Student: The target is an (S)-ureidoglycine aminohydrolase cupin domain-containing protein, and the starting design is a 72-residue minibinder.

Target: MIWDGTDVNPAAPTKVTVVNHNDNPQEWSEYHFTEPAEGPQVAGELFFIREGGSTGTHLSGMWRSGKGIAGSDTDPDGTLRTPYTGVLGHETILLLEGEVEVRETESGRVTNYRAGDLIGLNSGQHITWTSKGSFTKKLWVITTDRLPE

Starting design: MKVTVRVYRNDSGERVFIFDVREYGEDGSRLRRIVIVVMESIPESTVREAFETYVREARREVIRLLREVKRR

In silico complex, binder last:
């Protein structure tokens, strides 16, 4: 489904995308979203690798937070706390740098992760994500179960 | 300044809008890029409040596009 002068959910990208996450390129975008309960959030920065795929069901890229990076609820040391609901789909994460705490809202369960850990977040799940310390970076992939109509 | 919107459907069938806001300086240099994710169920007033601290032109364009995508 496409609106305005830019194709939304375009045909598959025509280029092989190559990014070494250690090269620290590139155009990062401030990440803003609105939580149903907690309201507007600013939580770090995004860099997209895939922006929907041919069916609009695949998104992927990197995300970062830390000192000097935008965040609604940040400490001077760069620690970012943000509520998050997986409104775009199921999310698979490789934590590239830093440490993260995830609190599951419904169960109250708290899990701590470090660089190298793989994290799975369910579509629609409401959590509190805390990126600890001066810098955190992740690779993320979001997919949806919904087939195109 | 340039603002575009992408429309996705999530697993519950609700539309999710992703606004891409690109702000440029007078010399054409890129000042800032913002990605804003909004579920269709979020009221326009909440989106407007979230943008209160931004350049008014960017807010106006985001709200214009939000109204267009919701109408369609």
């Amino acid at each position: 489904m496409i609106w305005d002068g830019t194709d939304v959910n375009p045909a598959a990208p025509t280029k092989v995308t190559v990014v070494n996450h250690n090269d620290n390129p590139q155009e990062w975008s401030e990440y803003h979203f609105t939580e149903p309960a907690e309201g507007p959030q600013v939580a770090g920065e995004l860099f997209f690798i895939r922006e929907g795929g041919s069916t609009g069901t695949h998104l992927s890229g990197m995300w970062r937070s830390g000192k000097g990076i935008a965040g609604s609820d940040t400490d001077p040391d760069g620690t970012l706390r943000t509520p998050y609901t997986g409104v775009l789909g199921h999310e698979t994460i490789l934590l590239l740098e830093g440490e993260v705490e995830v609190r599951e809202t419904e169960s109250g369960r708290v899990t701590n992760y470090r660089a190298g850990d793989l994290i799975g977040l369910n579509s629609g799940q409401h959590i509190t994500w805390t990126s600890k310390g001066s810098f955190t970076k992740k690779l993320w992939v979001i997919t949806t179960d919904r087939l195109p109509e | 300044m340039k603002v575009t919107v992408r429309v996705y459907r999530n697993d519950s069938g609700e539309r999710v809008f992703i606004f891409d806001v690109r702000e440029y300086g007078e010399d054409g240099s890129r000042l800032r890029r913002i990605v804003i994710v909004v579920m269709e169920s979020i009221p326009e007033s909440t989106v407007r409040e979230a943008f209160e601290t931004y350049v008014r032109e960017a807010r106006r364009e985001v709200i214009r596009l939000l109204r267009e995508v919701k109408r369609r």

How do they fit together?

Tutor: Every structure and binding outcome here is computed rather than measured. The binder's third strand pairs with the target's edge strand, Val35 and Val37 making backbone hydrogen bonds along target Glu30 to Thr34. Binder Tyr8, Val16 and Ile18 gather around target Leu88, binder arginines meet target glutamates, and binder Asp11 reaches the loop around target Asp145.

Student: What happens to binding with R6L/D11E/R30E?

Tutor: It likely stays put, so the starting design remains the current lead. Salt bridges to target Glu51 and Glu27 disappear, and binder Glu11 keeps only part of the aspartate's hydrogen bonding. New contacts with target Met1, Ile2 and Trp3 may compensate.

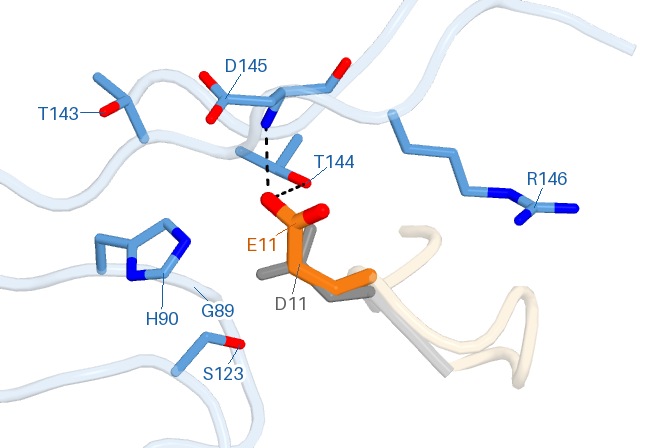
D11E near target Ser123, Thr144 and Asp145, with the old side chain gray, the new one orange and target residues blue. Throughout, dashed lines are the polar contacts of just the one model drawn; a bond that most other predictions lack is treated as absent in the text.

Student: Does Y8F/I34L/L65I reduce binding?

Tutor: Yes, predicted binding falls sharply, with no reliable placement of the binder. Phenylalanine lacks the hydroxyl with which binder Tyr8 can bond to target Glu51's backbone. That may matter, but binder Ile34, against target Glu30 and His32, changes too.

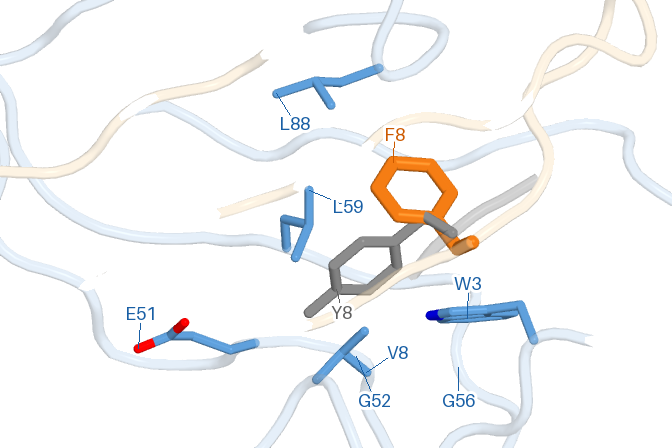
Y8F near target Glu51, Leu59 and Leu88.

Student: Is V7S/R32N predicted to strengthen or weaken binding?

Tutor: To weaken it greatly. Binder Asn32 loses the arginine's salt bridge to target Glu30, and Ser7 loses valine's faint touch on target Trp3. Serine also favors strands less than valine does, so either mutation could be responsible.

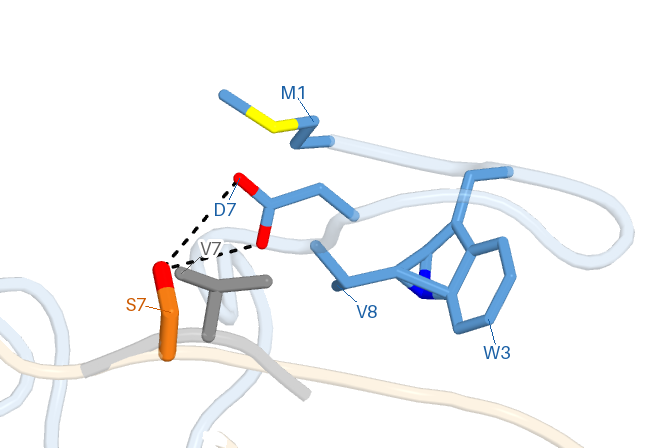
V7S near target Met1 and Trp3.

Student: Is D11N/S12K/R72N a stronger binder than the current lead, or a weaker one?

Tutor: A far weaker one, by prediction, and its position is uncertain. Only Asp11 among these binder residues has steady contacts, including hydrogen bonds to target Ser123, Thr144 and the backbone of Asp145 and Arg146. Asparagine may accept such bonds less well.

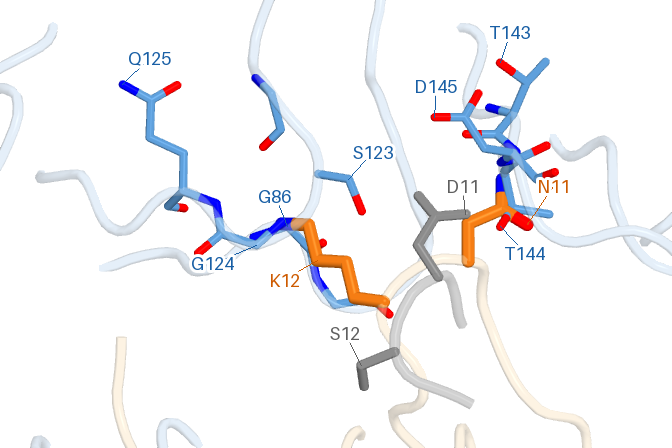
D11N/S12K laid onto the earlier pose, near target Ser123, Thr144 and Asp145.

Student: Is R6K/Y8T likely to make the binder stickier?

Tutor: No, likely much less sticky, with no dependable docking. Lysine keeps the charge facing target Glu51, but threonine is probably too short to replace the binder's ring against target Leu59 and Leu88.

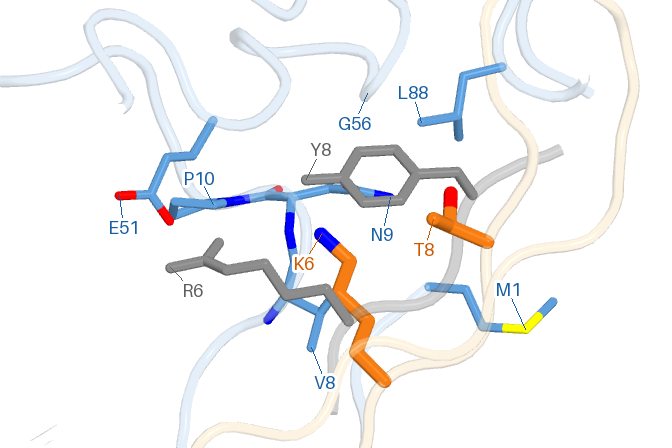
R6K/Y8T laid onto the earlier pose, near target Glu51 and Leu88.

Student: What happens with R9N/V16I?

Tutor: Binding likely drops steeply, and no convincing complex emerges. Binder Arg9 only grazes target Thr144 and Arg146, while Val16 rests on target Leu88. Isoleucine might crowd that spot, but the contacts don't settle the cause.

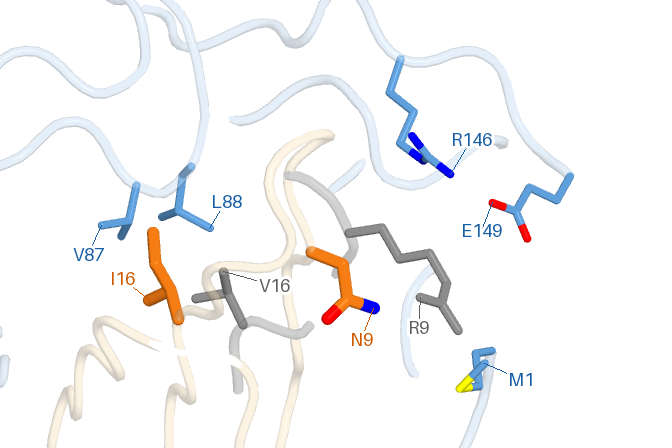
R9N/V16I laid onto the earlier pose, near target Leu88 and Arg146.

Student: Does V3Y/R6M/D11Q reduce binding?

Tutor: Yes, heavily, in the prediction. Binder Gln11 trades the aspartate's hydrogen bonds for bonding to target His90, and Tyr3 merely brushes target Thr6. Met6 cannot form the salt bridge to target Glu51, but an earlier mutant tolerates that loss, which points toward position 11.

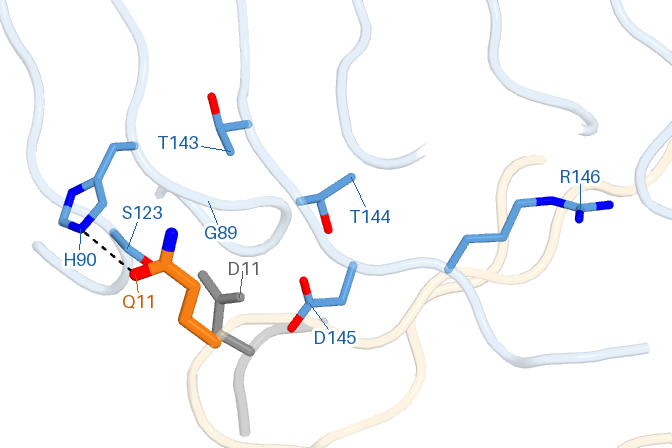
D11Q near target His90, Ser123 and Thr144.

Student: Should D11N/E68D/R72L strengthen or weaken binding?

Tutor: It is predicted to weaken it severely, leaving the pose unresolved. Binder positions 68 and 72 have no steady target contacts to lose. D11N now fares badly with different companions, suggesting that the carboxylate matters despite the like charge of nearby target Asp145.

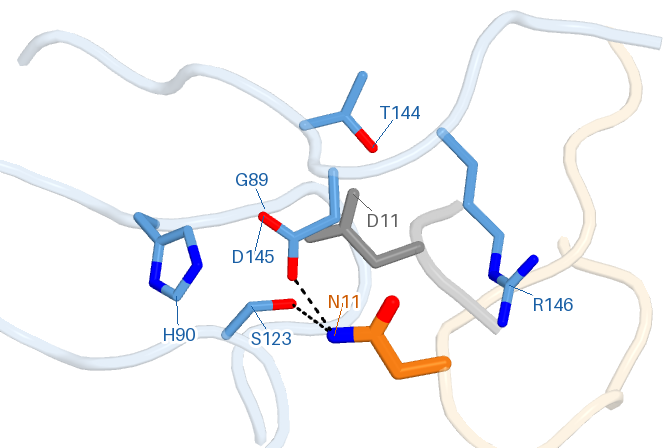
D11N near target Ser123, Asp145 and Arg146.

Student: Which describes R30M/R33V/I36R, stronger or weaker?

Tutor: Much weaker, as modelled, with no trustworthy pose. The mutations remove the binder's charge beside target Glu27, shorten the side chain that bonds to target Ser29, and put a charge where Ile36 meets target His32. Any could disturb the strand pairing.

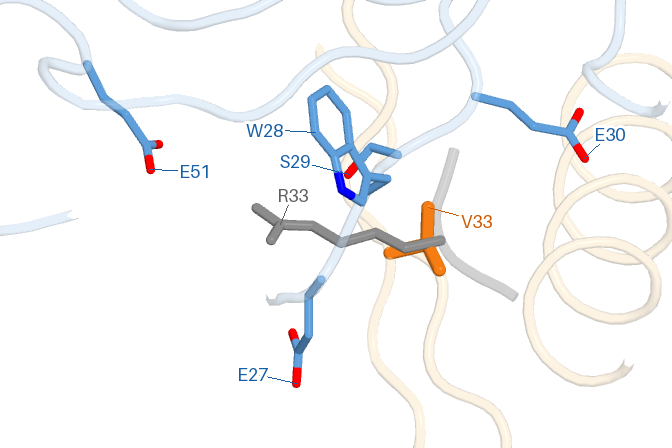
R33V laid onto the earlier pose, near target Glu27, Ser29 and Glu30.

Student: Would I36R/A50E/E68R be stickier?

Tutor: No, likely far less sticky. The binder sits differently, with Arg36 taking over Val37's backbone bonds to target His32 and Thr34, which suggests the strand has slipped. Binder Glu50 also loses alanine's contact with target Pro40.

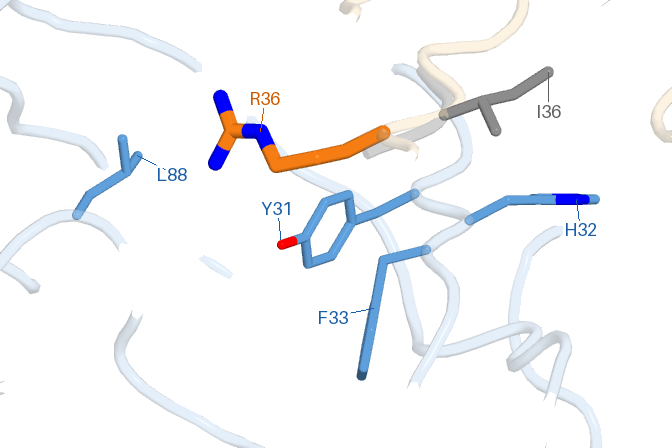
I36R near target His32, Phe33 and Leu88.

Student: What happens to binding with K2R/I36W/M39Q?

Tutor: It likely goes up, and this becomes the current lead. Binder Trp36 keeps the contact with target His32, extends to Phe33 and hydrogen-bonds to Thr34. Binder Gln39 still meets target Val87, while Arg2 just skims target Ile2. The broad ring is a plausible contributor, though it isn't tested alone.

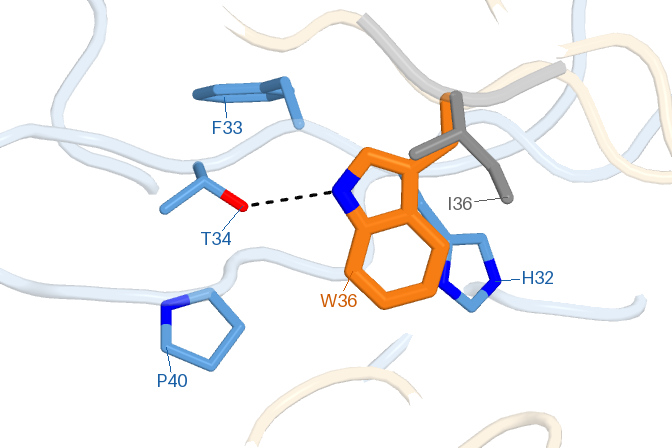
I36W near target His32, Phe33 and Thr34.

Student: Does I18V/D20R/V69A reduce binding?

Tutor: No, predicted binding holds, and the lead is unchanged. Binder Arg20 gains a salt bridge to target Glu51, Val18 still reaches target Leu88, and Ala69 meets target Trp3. Binder Arg33 loses its hydrogen bond to target Ser29, perhaps offsetting the gains.

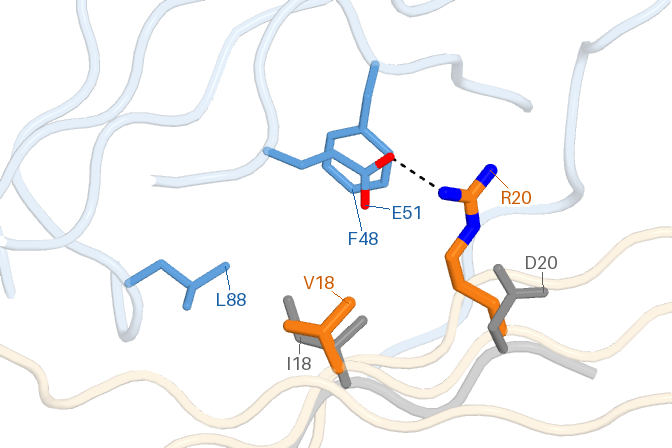
I18V/D20R near target Phe48, Glu51 and Leu88.

Student: Is W36L/T53S expected to strengthen or weaken binding?

Tutor: To weaken it a great deal. The binder shifts, and Leu36 retains only a glancing contact with target Thr34. Binder Tyr8 leaves target Leu59, and Val16 leaves target Leu88. Position 53 has no steady contact either way.

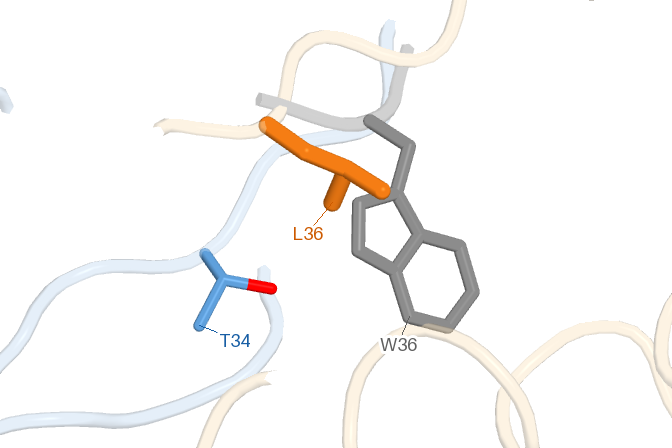
W36L near target Thr34, with the old binder laid onto the new pose.

Student: Is D20R/W36L/R56P stronger than the current lead, or weaker?

Tutor: Predicted stronger, and it becomes the lead. Binder Arg20 lies against target Phe48 and pairs with Glu51, replacing an aspartate that may repel that glutamate. Here binder Leu36 stays on target His32, and Tyr54 gains a hydrogen bond to that histidine, so leucine can work. Pro56 makes no steady contact. Neither D20R nor W36L brings a gain in its earlier company, so the combination seems to count.

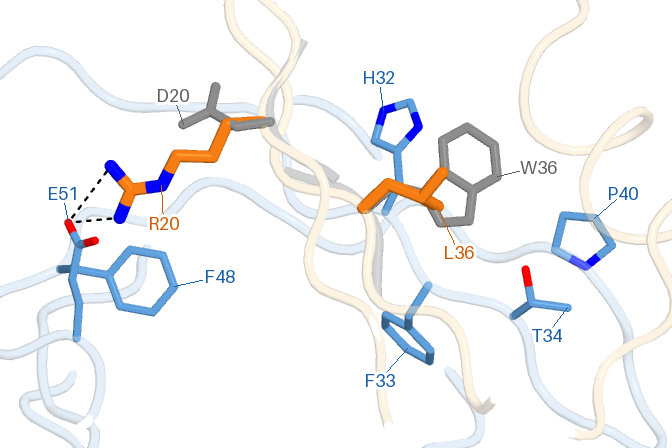
D20R/W36L near target His32, Phe48 and Glu51.

Student: Is I18V/V55T likely to be stickier?

Tutor: Yes, likely stickier, and it takes over as lead. Binder Val18 keeps target Leu88, and Thr55 has no steady partner. The gain appears elsewhere: binder Val5 and Val7 form backbone hydrogen bonds with the target's first strand, at Met1 and Trp3. The contacts don't show how the mutations encourage this.

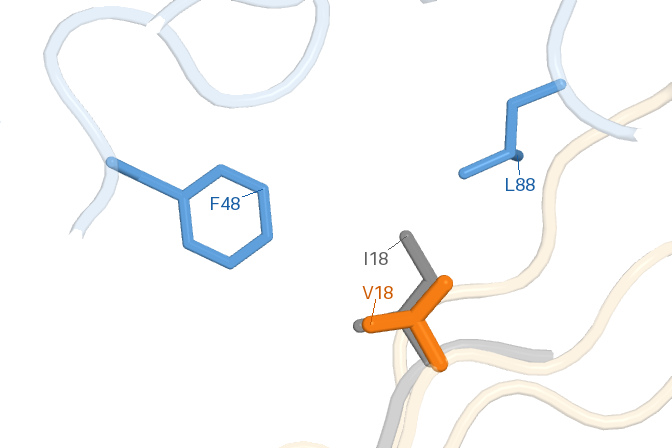
I18V near target Phe48 and Leu88.

Student: What happens with R9M/R32Y/L36I?

Tutor: Binding likely falls a long way. Binder Met9 and Ile36 keep their partners, target Arg146 and His32, but Tyr32 cannot form the salt bridge to target Glu30. As with R32N, losing that charge may hurt. Binder Val5 also loses its pairing with the target's first strand.

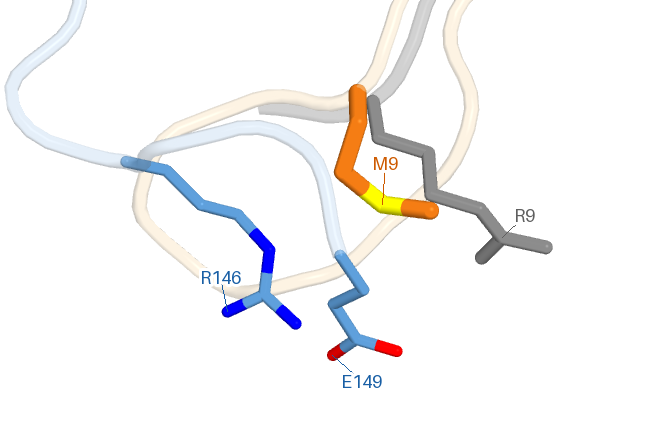
R9M near target Arg146 and Glu149.

Student: Does N10D/R33Q/I34A reduce binding?

Tutor: Yes, the predicted loss is large. Binder Asp10 lacks the amide that can donate a hydrogen bond to target Val87's backbone. Gln33 finds new hydrogen bonds but loses the salt bridge to target Glu27, and Ala34 falls short of target His32. Binder Val5's pairing goes too, so no single cause stands out.

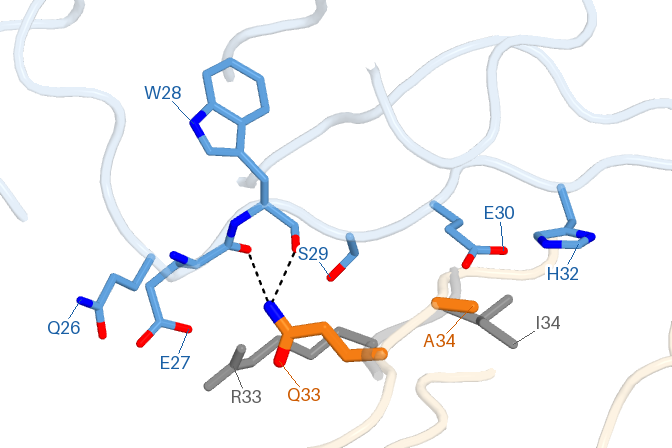
R33Q/I34A near target Glu27, Trp28 and His32.

Student: Is Y8M/D11A/E49A predicted to strengthen or weaken binding?

Tutor: To weaken it. Binder Met8 keeps target Leu59 but loses Leu88 and the hydrogen bond to Glu51. Ala11 gives up the aspartate's hydrogen bonds, Ala49 scarcely reaches target Pro40, and Val5 again comes unpaired. The drop is milder than with other replacements of Tyr8, perhaps because methionine partly fills the ring's place.

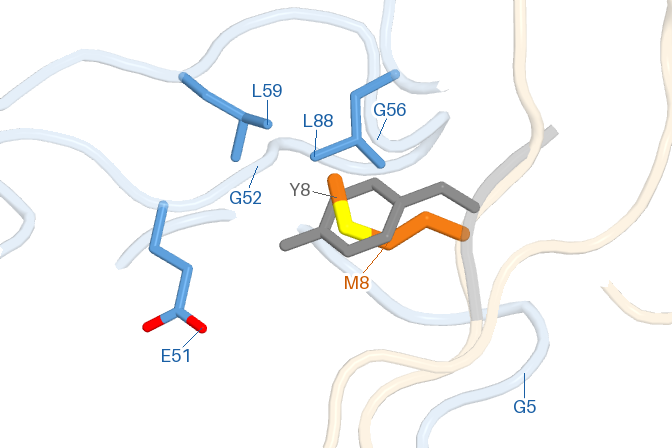
Y8M near target Glu51, Leu59 and Leu88.

Student: Is R20K/Q39P/T53S a stronger binder or a weaker one?

Tutor: Neither; it is predicted to bind equivalently, so the lead stays. Binder Lys20 preserves the contacts with target Phe48 and Glu51, suggesting that either long, positive side chain will serve. Binder Pro39 still meets target Val87, and Ser53 has no steady contact.

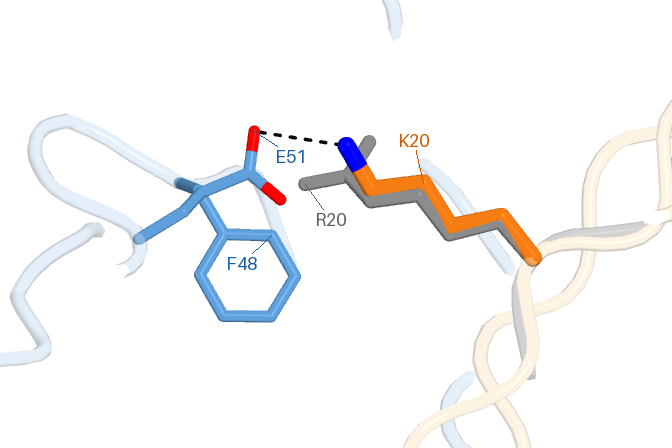
R20K near target Phe48 and Glu51.

Student: Which design is best overall?

Tutor: The lead reached with I18V/V55T. It carries K2R/I18V/D20R/I36L/M39Q/V55T/R56P relative to the start, and is predicted to bind far better, with a confidently modelled interface.

Final design: MRVTVRVYRNDSGERVFVFRVREYGEDGSRLRRIVLVVQESIPESTVREAFETYTPEARREVIRLLREVKRR

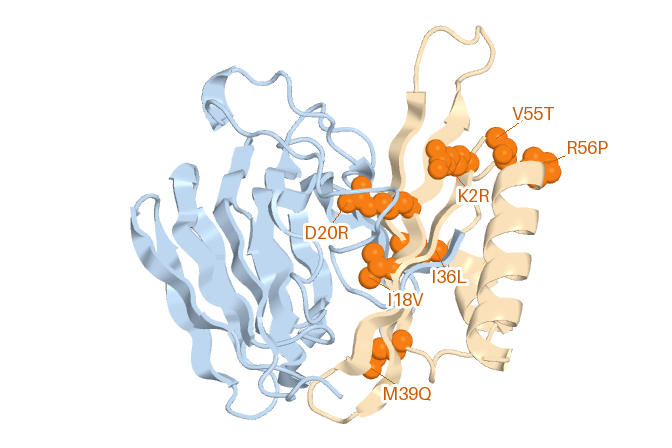
The whole final complex, with the target pale blue, the binder pale orange and side chains that differ from the start as orange spheres.

Student: So what does this target want from a binder?

Tutor: The predictions favor backbone pairing on both sides: binder Val35 and Val37 along target Glu30 to Thr34, and binder Val5 and Val7 along the target's first strand. They favor Tyr8 for its ring and hydroxyl, and compact hydrophobic residues at binder positions 16 and 18 against target Leu88. Target His32 suits binder Ile34 and an uncharged, largely hydrophobic residue at 36, whose best size depends on the other mutations.

The target's glutamates appear to want positive partners: binder Arg32 for Glu30, Arg33 for Glu27, and arginine or lysine at 20 for Glu51. Binder Asn10 and a carboxylate at 11 suit the target's loops, while positions 6, 30 and 39 look more forgiving.

The predictions argue against replacing binder Tyr8, neutralizing positions 11, 32 or 33, and putting arginine at 36. Since every mutant combines mutations, each of these preferences is an inference.